Reading the interface of a minibinder against a Caenorhabditis japonica protein

The starting design is a 68-residue minibinder that lays its first strand along a target strand and rests its second helix against a target helix. The target is a guanylate cyclase domain-containing protein from Caenorhabditis japonica, possibly just one domain of it. All structures and outcomes here are computed, and none has experimental support.

Target: MLSEEFIDCTLLFTDIVTFTNICALCTPYDVVTLLNDLYLRFDRLVGLHDAYKVETIGDAYMIVGGVPNHCENHAERVLNISIGMLMESKLVLSPITHKPIKIRLGVHSGPVVAGVVGIRMPR

Starting design: SWFIILDVEPAENEEEVEEAEKEVDEVLEEMVKKDPDLKPIAEFLKKRLKEFFEGGGYIANLKFKYSR

Backbone model:
Amino acid sequence: MLSEEFIDCTLLFTDIVTFTNICALCTPYDVVTLLNDLYLRFDRLVGLHDAYKVETIGDAYMIVGGVPNHCENHAERVLNISIGMLMESKLVLSPITHKPIKIRLGVHSGPVVAGVVGIRMPR
Amino acid sequence: SWFIILDVEPAENEEEVEEAEKEVDEVLEEMVKKDPDLKPIAEFLKKRLKEFFEGGGYIANLKFKYSR
Repeated sequence: MLSEEFIDCTLLFTDIVTFTNICALCTPYDVVTLLNDLYLRFDRLVGLHDAYKVETIGDAYMIVGGVPNHCENHAERVLNISIGMLMESKLVLSPITHKPIKIRLGVHSGPVVAGVVGIRMPR
Repeated sequence: SWFIILDVEPAENEEEVEEAEKEVDEVLEEMVKKDPDLKPIAEFLKKRLKEFFEGGGYIANLKFKYSR
């Protein structure tokens, strides 16, 4: 089997609302600075709650709870990260508006298929 | 399986906070109605989002979708 199937886990994905507009109106340095700040905060949250960060194509930030090690509280872990991400977003300012950036989170519980190195590449 | 969408935005006034809290409670009740096994998850969200609203200045918007 080239990939691993996980039957009971929780997936979180998030994006920056209006990211395309930020990219169009800001310097590349502003965009990289924004992403580094935001994703450093997200990476810390993921580490604190023992969730797995998915390496994705594109600009979405994704994690999975209950992978690689199964746990019964995977939904709670992911939801804690979700709440933390919302709280951190209040502290990260849009380079356009100088007000907190807006993020949107989606949380899904169900089966997930993971690749050999990293996690599956959703298309 | 189930899916939620969650985001935050600044509150314009205390009335928005009250309405947002009511809407979140309604979504959480729908979650439990659709799948009673989700009750622990709904109670967890209720507690965490209530703490978020008590922090002031922002509201959370919650949507729920259920799929067998």

Binder Trp2, Ile4 and Leu6 make backbone hydrogen bonds to target Ser109, Val107 and Leu105, respectively. The binder's second helix covers target Leu79, Ile83 and Met87. Each variant is made from the template, the best design so far, and compared with it. Edited residues always belong to the binder, and the residues they touch belong to the target.

The first variant combines D7A and L49D. Asp7, in the first strand, lies against Arg104, while Leu49, in the second helix, grazes Ile83. Predicted affinity stands far below the template's, and the model finds no reliable placement. Removing a negative charge beside arginine and adding one beside a hydrophobic residue could both be costly.

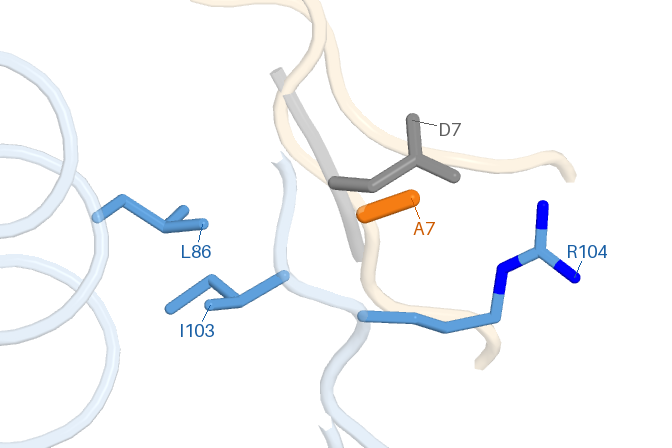
D7A near target Leu86, Ile103 and Arg104, overlaid on the earlier pose, with the old side chain gray, the new one orange and target residues blue. Dashes in these pictures mark polar contacts in a single prediction; the discussion ignores those that don't recur across predictions.

Next come L6R and V8T, at strand positions that both touch Leu86. The bottom line is much poorer predicted binding, with no dependable pose. A charged arginine seems ill suited to this greasy patch, although the threonine's share is unknown.

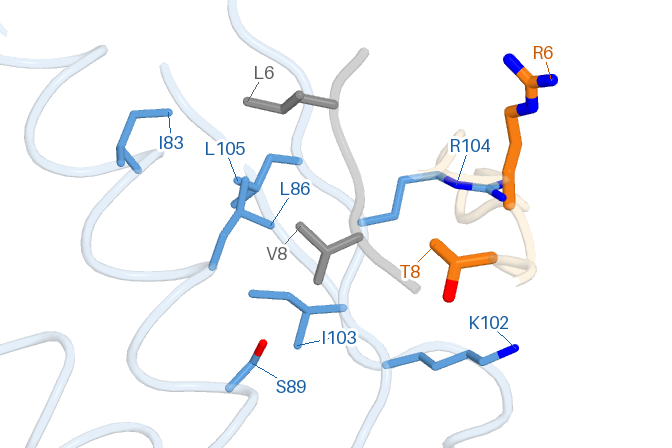
L6R and V8T, overlaid on the earlier pose, near target Ile83, Leu86 and Leu105.

L6I alone changes the residue that touches Leu86 and pairs with Leu105. If you make this edit, predicted binding goes down, and the placement becomes uncertain. Isoleucine is just as hydrophobic but branches closer to the backbone, so shape probably matters here.

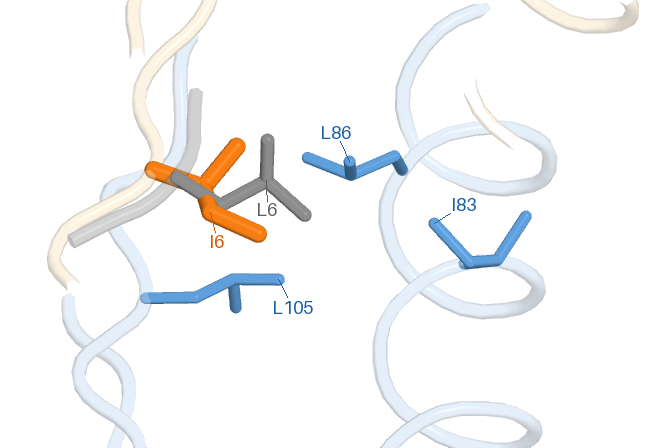
L6I with target Ile83, Leu86 and Leu105.

I5V and F44V shrink a strand residue lying on Arg104 and a helix residue covering Leu79 and Asn80. Modelled affinity stands far above the template's, and both edits carry forward. Val5 still touches Arg104, while Val44 meets Glu76. Binder Trp2 gains Ala75, Tyr58 gains Pro100, and Phe52 forms a backbone hydrogen bond to Lys90. Losing the bulky ring may let the binder settle more snugly, but neither edit is tested alone.

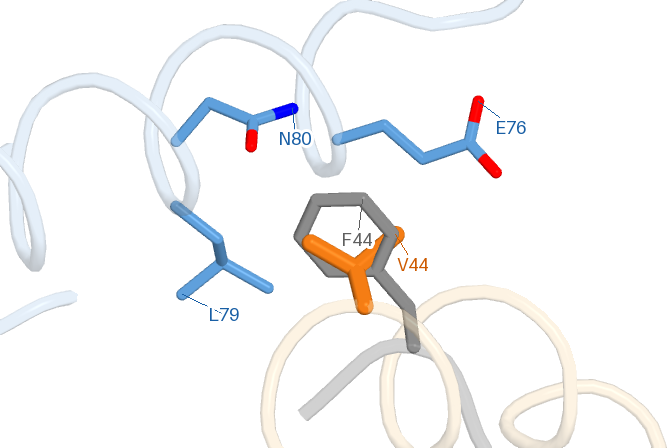
F44V with target Glu76, Leu79 and Asn80.

F3L comes with L49A. Phe3 spreads over Gly106, Val107 and His108, and Leu49 now rests on Ile83. The predicted result is much poorer binding. Leu3 keeps only His108, Ala49 hardly reaches Ile83, and binder Ile4 loses its packing against Val107. Both smaller side chains appear to leave target surface uncovered.

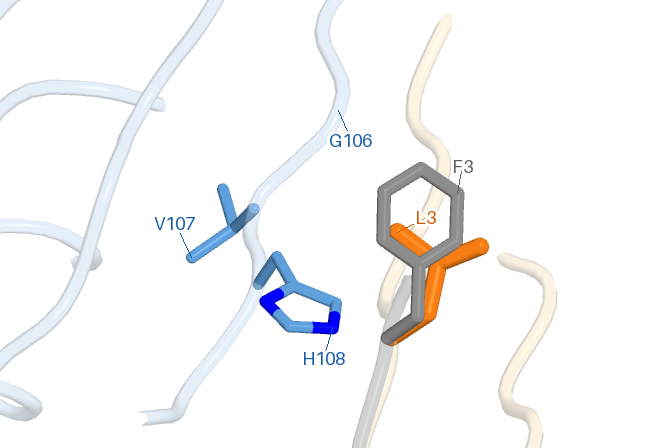
F3L with target Gly106, Val107 and His108.

F3Q and I4N replace that same ring and its neighbor, which both packs against and pairs with Val107. Make these edits and expected binding drops sharply, with no trustworthy pose. Polar amides probably cannot replace the nonpolar packing that supports the strand pairing.

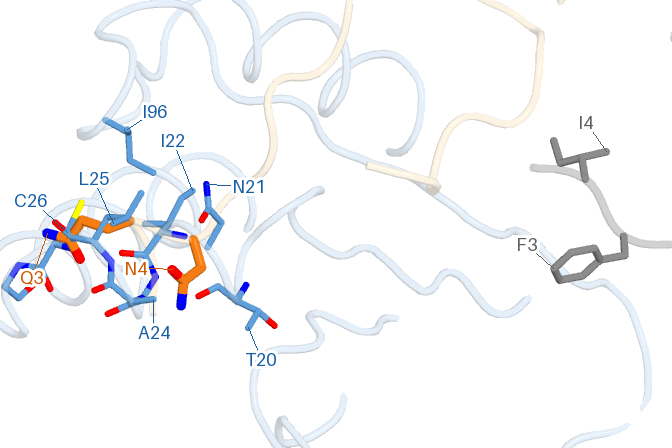
F3Q and I4N, overlaid on the earlier pose, with target residues including Thr20, Leu25 and Ile96.

I4H and Y58F alter the partner of Val107 and a second-strand tyrosine touching Lys90 and Pro100. Computed affinity falls far below the template's, and the binder cannot be placed reliably. A polar histidine ring may fit badly beside valine, though losing the tyrosine hydroxyl could also matter.

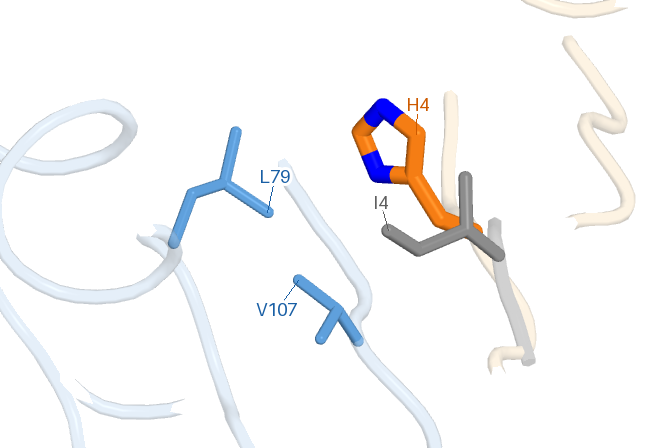
I4H with target Leu79 and Val107.

V5L and L6A change adjacent strand residues: Val5 touches Arg104, and Leu6 now lies against both Leu86 and Leu105. The upshot is far weaker predicted binding and an unresolved pose. Alanine would leave a gap between the target leucines, consistent with the sensitivity seen in L6I, but V5L may contribute.

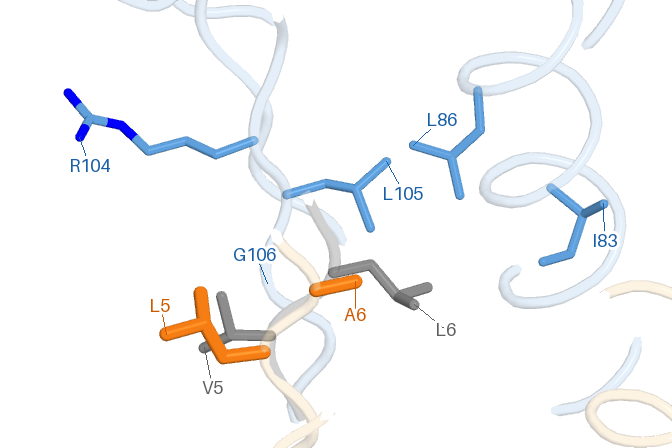
L6A and V5L with target Ile83, Leu86, Arg104, Leu105 and Gly106.

I4M is paired with R48V. Ile4 sits on Val107, while Arg48, in the helix, hydrogen-bonds to Asn80 and leans on Ile83. With these edits, modelled binding goes down steeply, and no convincing pose emerges. Valine cannot make arginine's side-chain hydrogen bonds, and flexible methionine may brace the strand less well than isoleucine.

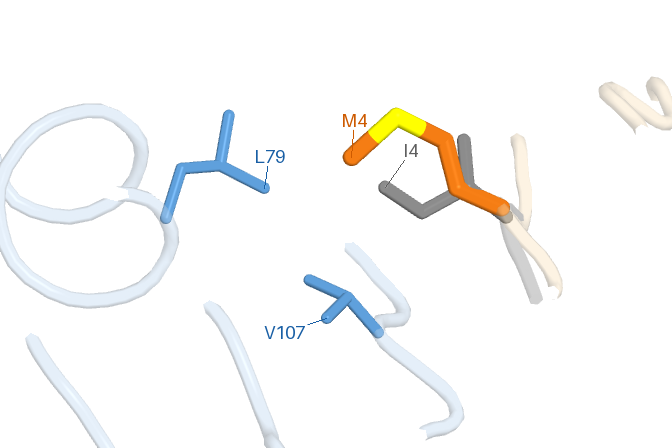
I4M, overlaid on the earlier pose, with target Leu79 and Val107.

I41V and L49Q change helix residues resting on Leu79 and Ile83, respectively. Predicted affinity ends up far below the template's. Val41 keeps Leu79, but Gln49 has no lasting target contact. Binder Leu6 also loses its packing on Leu105, and Phe52 its hydrogen bond to Lys90. Lost hydrophobic cover over Ile83 is a plausible cause, though the shorter valine may contribute.

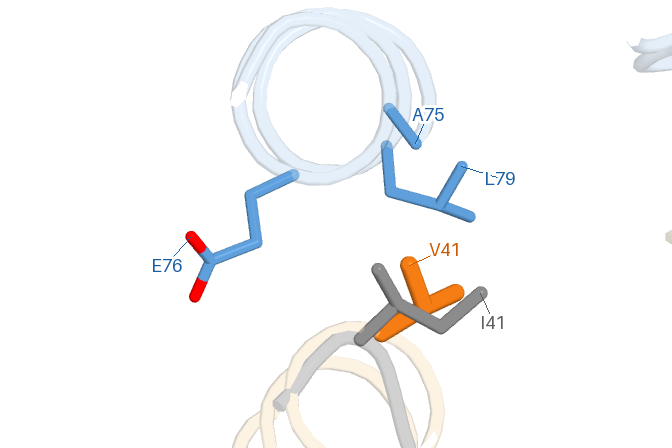
I41V with target Ala75, Glu76 and Leu79.

W2F comes with V17I. Trp2 touches Ala75, Val107 and Ser109 and makes a backbone hydrogen bond to His108, whereas Val17, in the first helix, has no regular target partner. The bottom line is much poorer computed binding. Phe2 retains only Ser109, binder Ile4 loses its packing against Val107, and Ile17 remains off the interface. The smaller ring probably cannot bridge the target's strand and helix as tryptophan does.

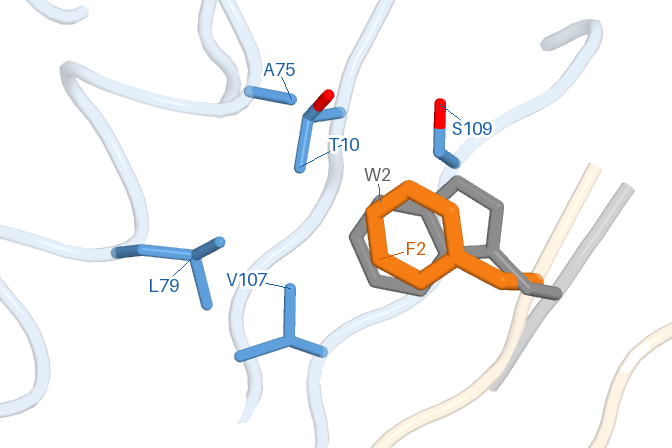
W2F with target Thr10, Ala75, Leu79, Val107 and Ser109.

W2M and R48H replace that tryptophan and the arginine bonded to Asn80. If you make both edits, predicted binding falls a long way, leaving the placement in doubt. Methionine lacks the broad ring and histidine lacks arginine's reach, so either could be responsible.

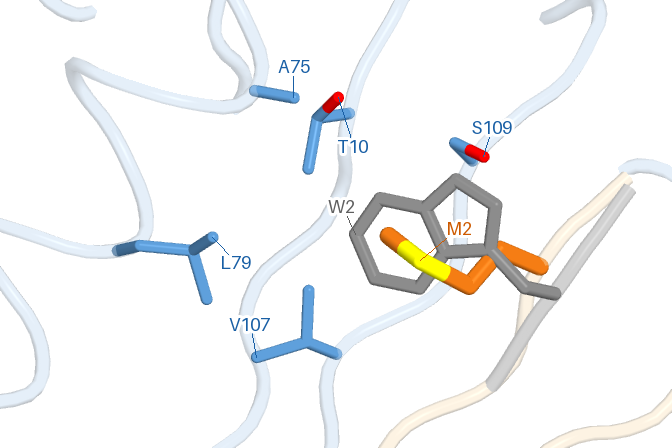
W2M with target Thr10, Ala75, Leu79, Val107 and Ser109.

P40V changes a second-helix proline that only brushes Glu76. Expected affinity stands about level with the template's, which is retained. Val40 makes fuller contact with Glu76 and binder Asp7 gains Lys102, but Leu6 loses its packing on Leu105, Phe52 its hydrogen bond to Lys90, and Tyr58 its contact with Pro100. The gains and losses may cancel.

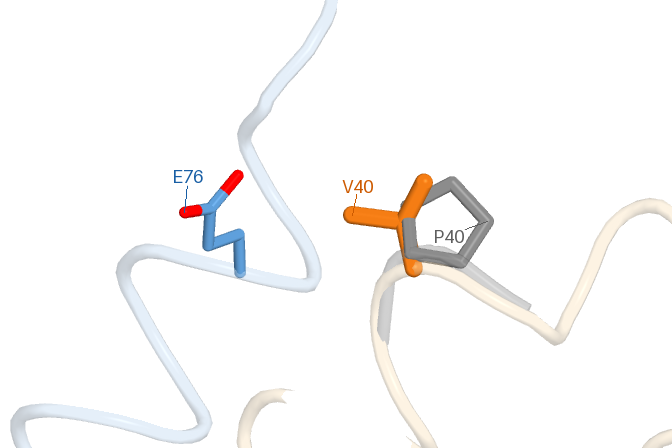
P40V with target Glu76.

V5T and P40S put hydroxyl groups in place of the valine on Arg104 and the proline near Glu76. The net result is improved predicted binding, and both edits join the template. Thr5 only skims Leu105 and Gly106, while Ser40 hydrogen-bonds to Glu76, which binder Ile41 now also touches. A hydroxyl plausibly suits the carboxylate better than proline or valine does, but the gain cannot be assigned to serine alone.

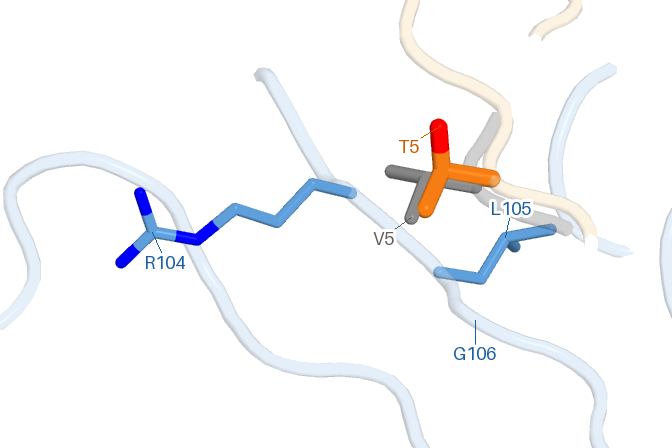
V5T with target Arg104, Leu105 and Gly106.

P10L and Y58N change a first-strand proline grazing Lys102 and the tyrosine lying on Lys90 and Pro100. Make this pair and modelled binding goes down. Leu10 reaches Lys99 and binder Leu62 gains Leu86, but Asn58 keeps only a faint contact with Pro100. Binder Ile4, Asp7 and Ile41 lose packing against Val107, Arg104 and Glu76, respectively. The new contacts apparently fail to make up for these losses and the missing ring.

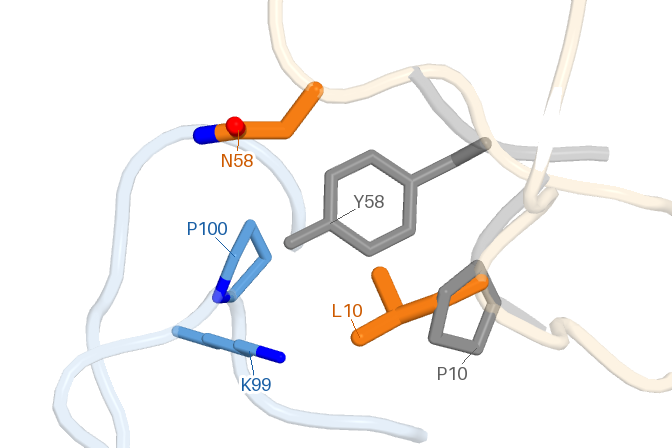
Y58N and P10L near target Lys99 and Pro100, with the old binder overlaid on the new pose.

V8S changes a strand valine touching Leu86. Predicted affinity stands above the template's, and the edit is kept. Ser8 still touches Leu86, and binder Leu6 gains Ile83. A smaller neighbor may let the leucine settle toward the target helix, though the contacts do not fully explain the gain. This tolerance for a hydroxyl also suggests that arginine was the main problem in the L6R and V8T variant.

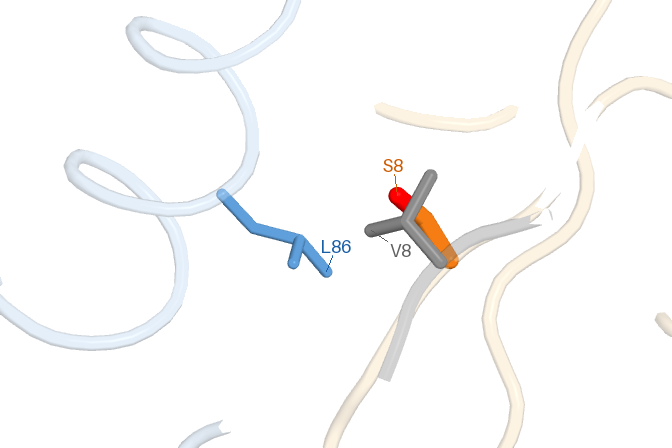
V8S with target Leu86.

The best design overall carries I5T, V8S, P40S and F44V relative to the start. It is predicted to bind far better, and its interface is modelled with confidence.

Final design: SWFITLDSEPAENEEEVEEAEKEVDEVLEEMVKKDPDLKSIAEVLKKRLKEFFEGGGYIANLKFKYSR

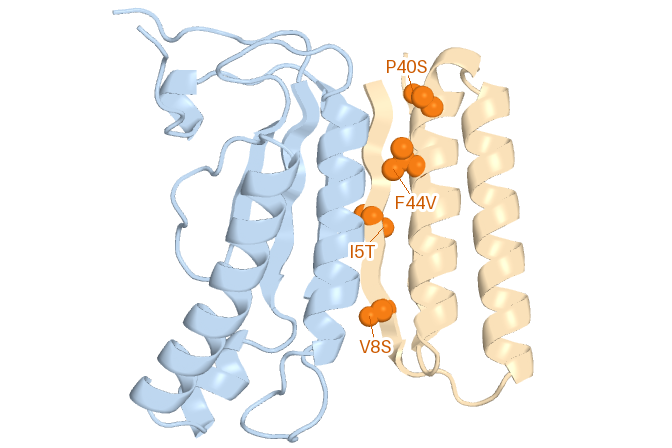
The whole final complex, with the target pale blue, the binder pale orange and side chains that differ from the start as orange spheres.

The predictions favor a binder strand paired with target Leu105, Val107 and Ser109 and supported by well-fitted hydrophobic side chains. That means tryptophan at binder position 2 reaching Ala75, phenylalanine at 3 across Gly106 to His108, isoleucine at 4, and leucine at 6 against Ile83 and Leu105. Small polar residues suit positions 5 and 8, and aspartate at 7 stays beside Arg104.

Along the binder helix, they favor serine at 40 to bond with target Glu76, a compact valine at 44, and arginine at 48 to reach Asn80. Hydrophobic Ile41 and Leu49 cover target Leu79 and Ile83, while binder Phe52 and Tyr58 place aromatic rings around target Lys90.

The changes to avoid are shrinking the aromatic residues at 2, 3 and 58, shortening Arg48, and putting polar or charged side chains at 4, 6 or 49. Most of these preferences are inferred from paired edits. The clearest individual evidence is that serine improves predicted binding at 8, whereas even isoleucine weakens it at 6.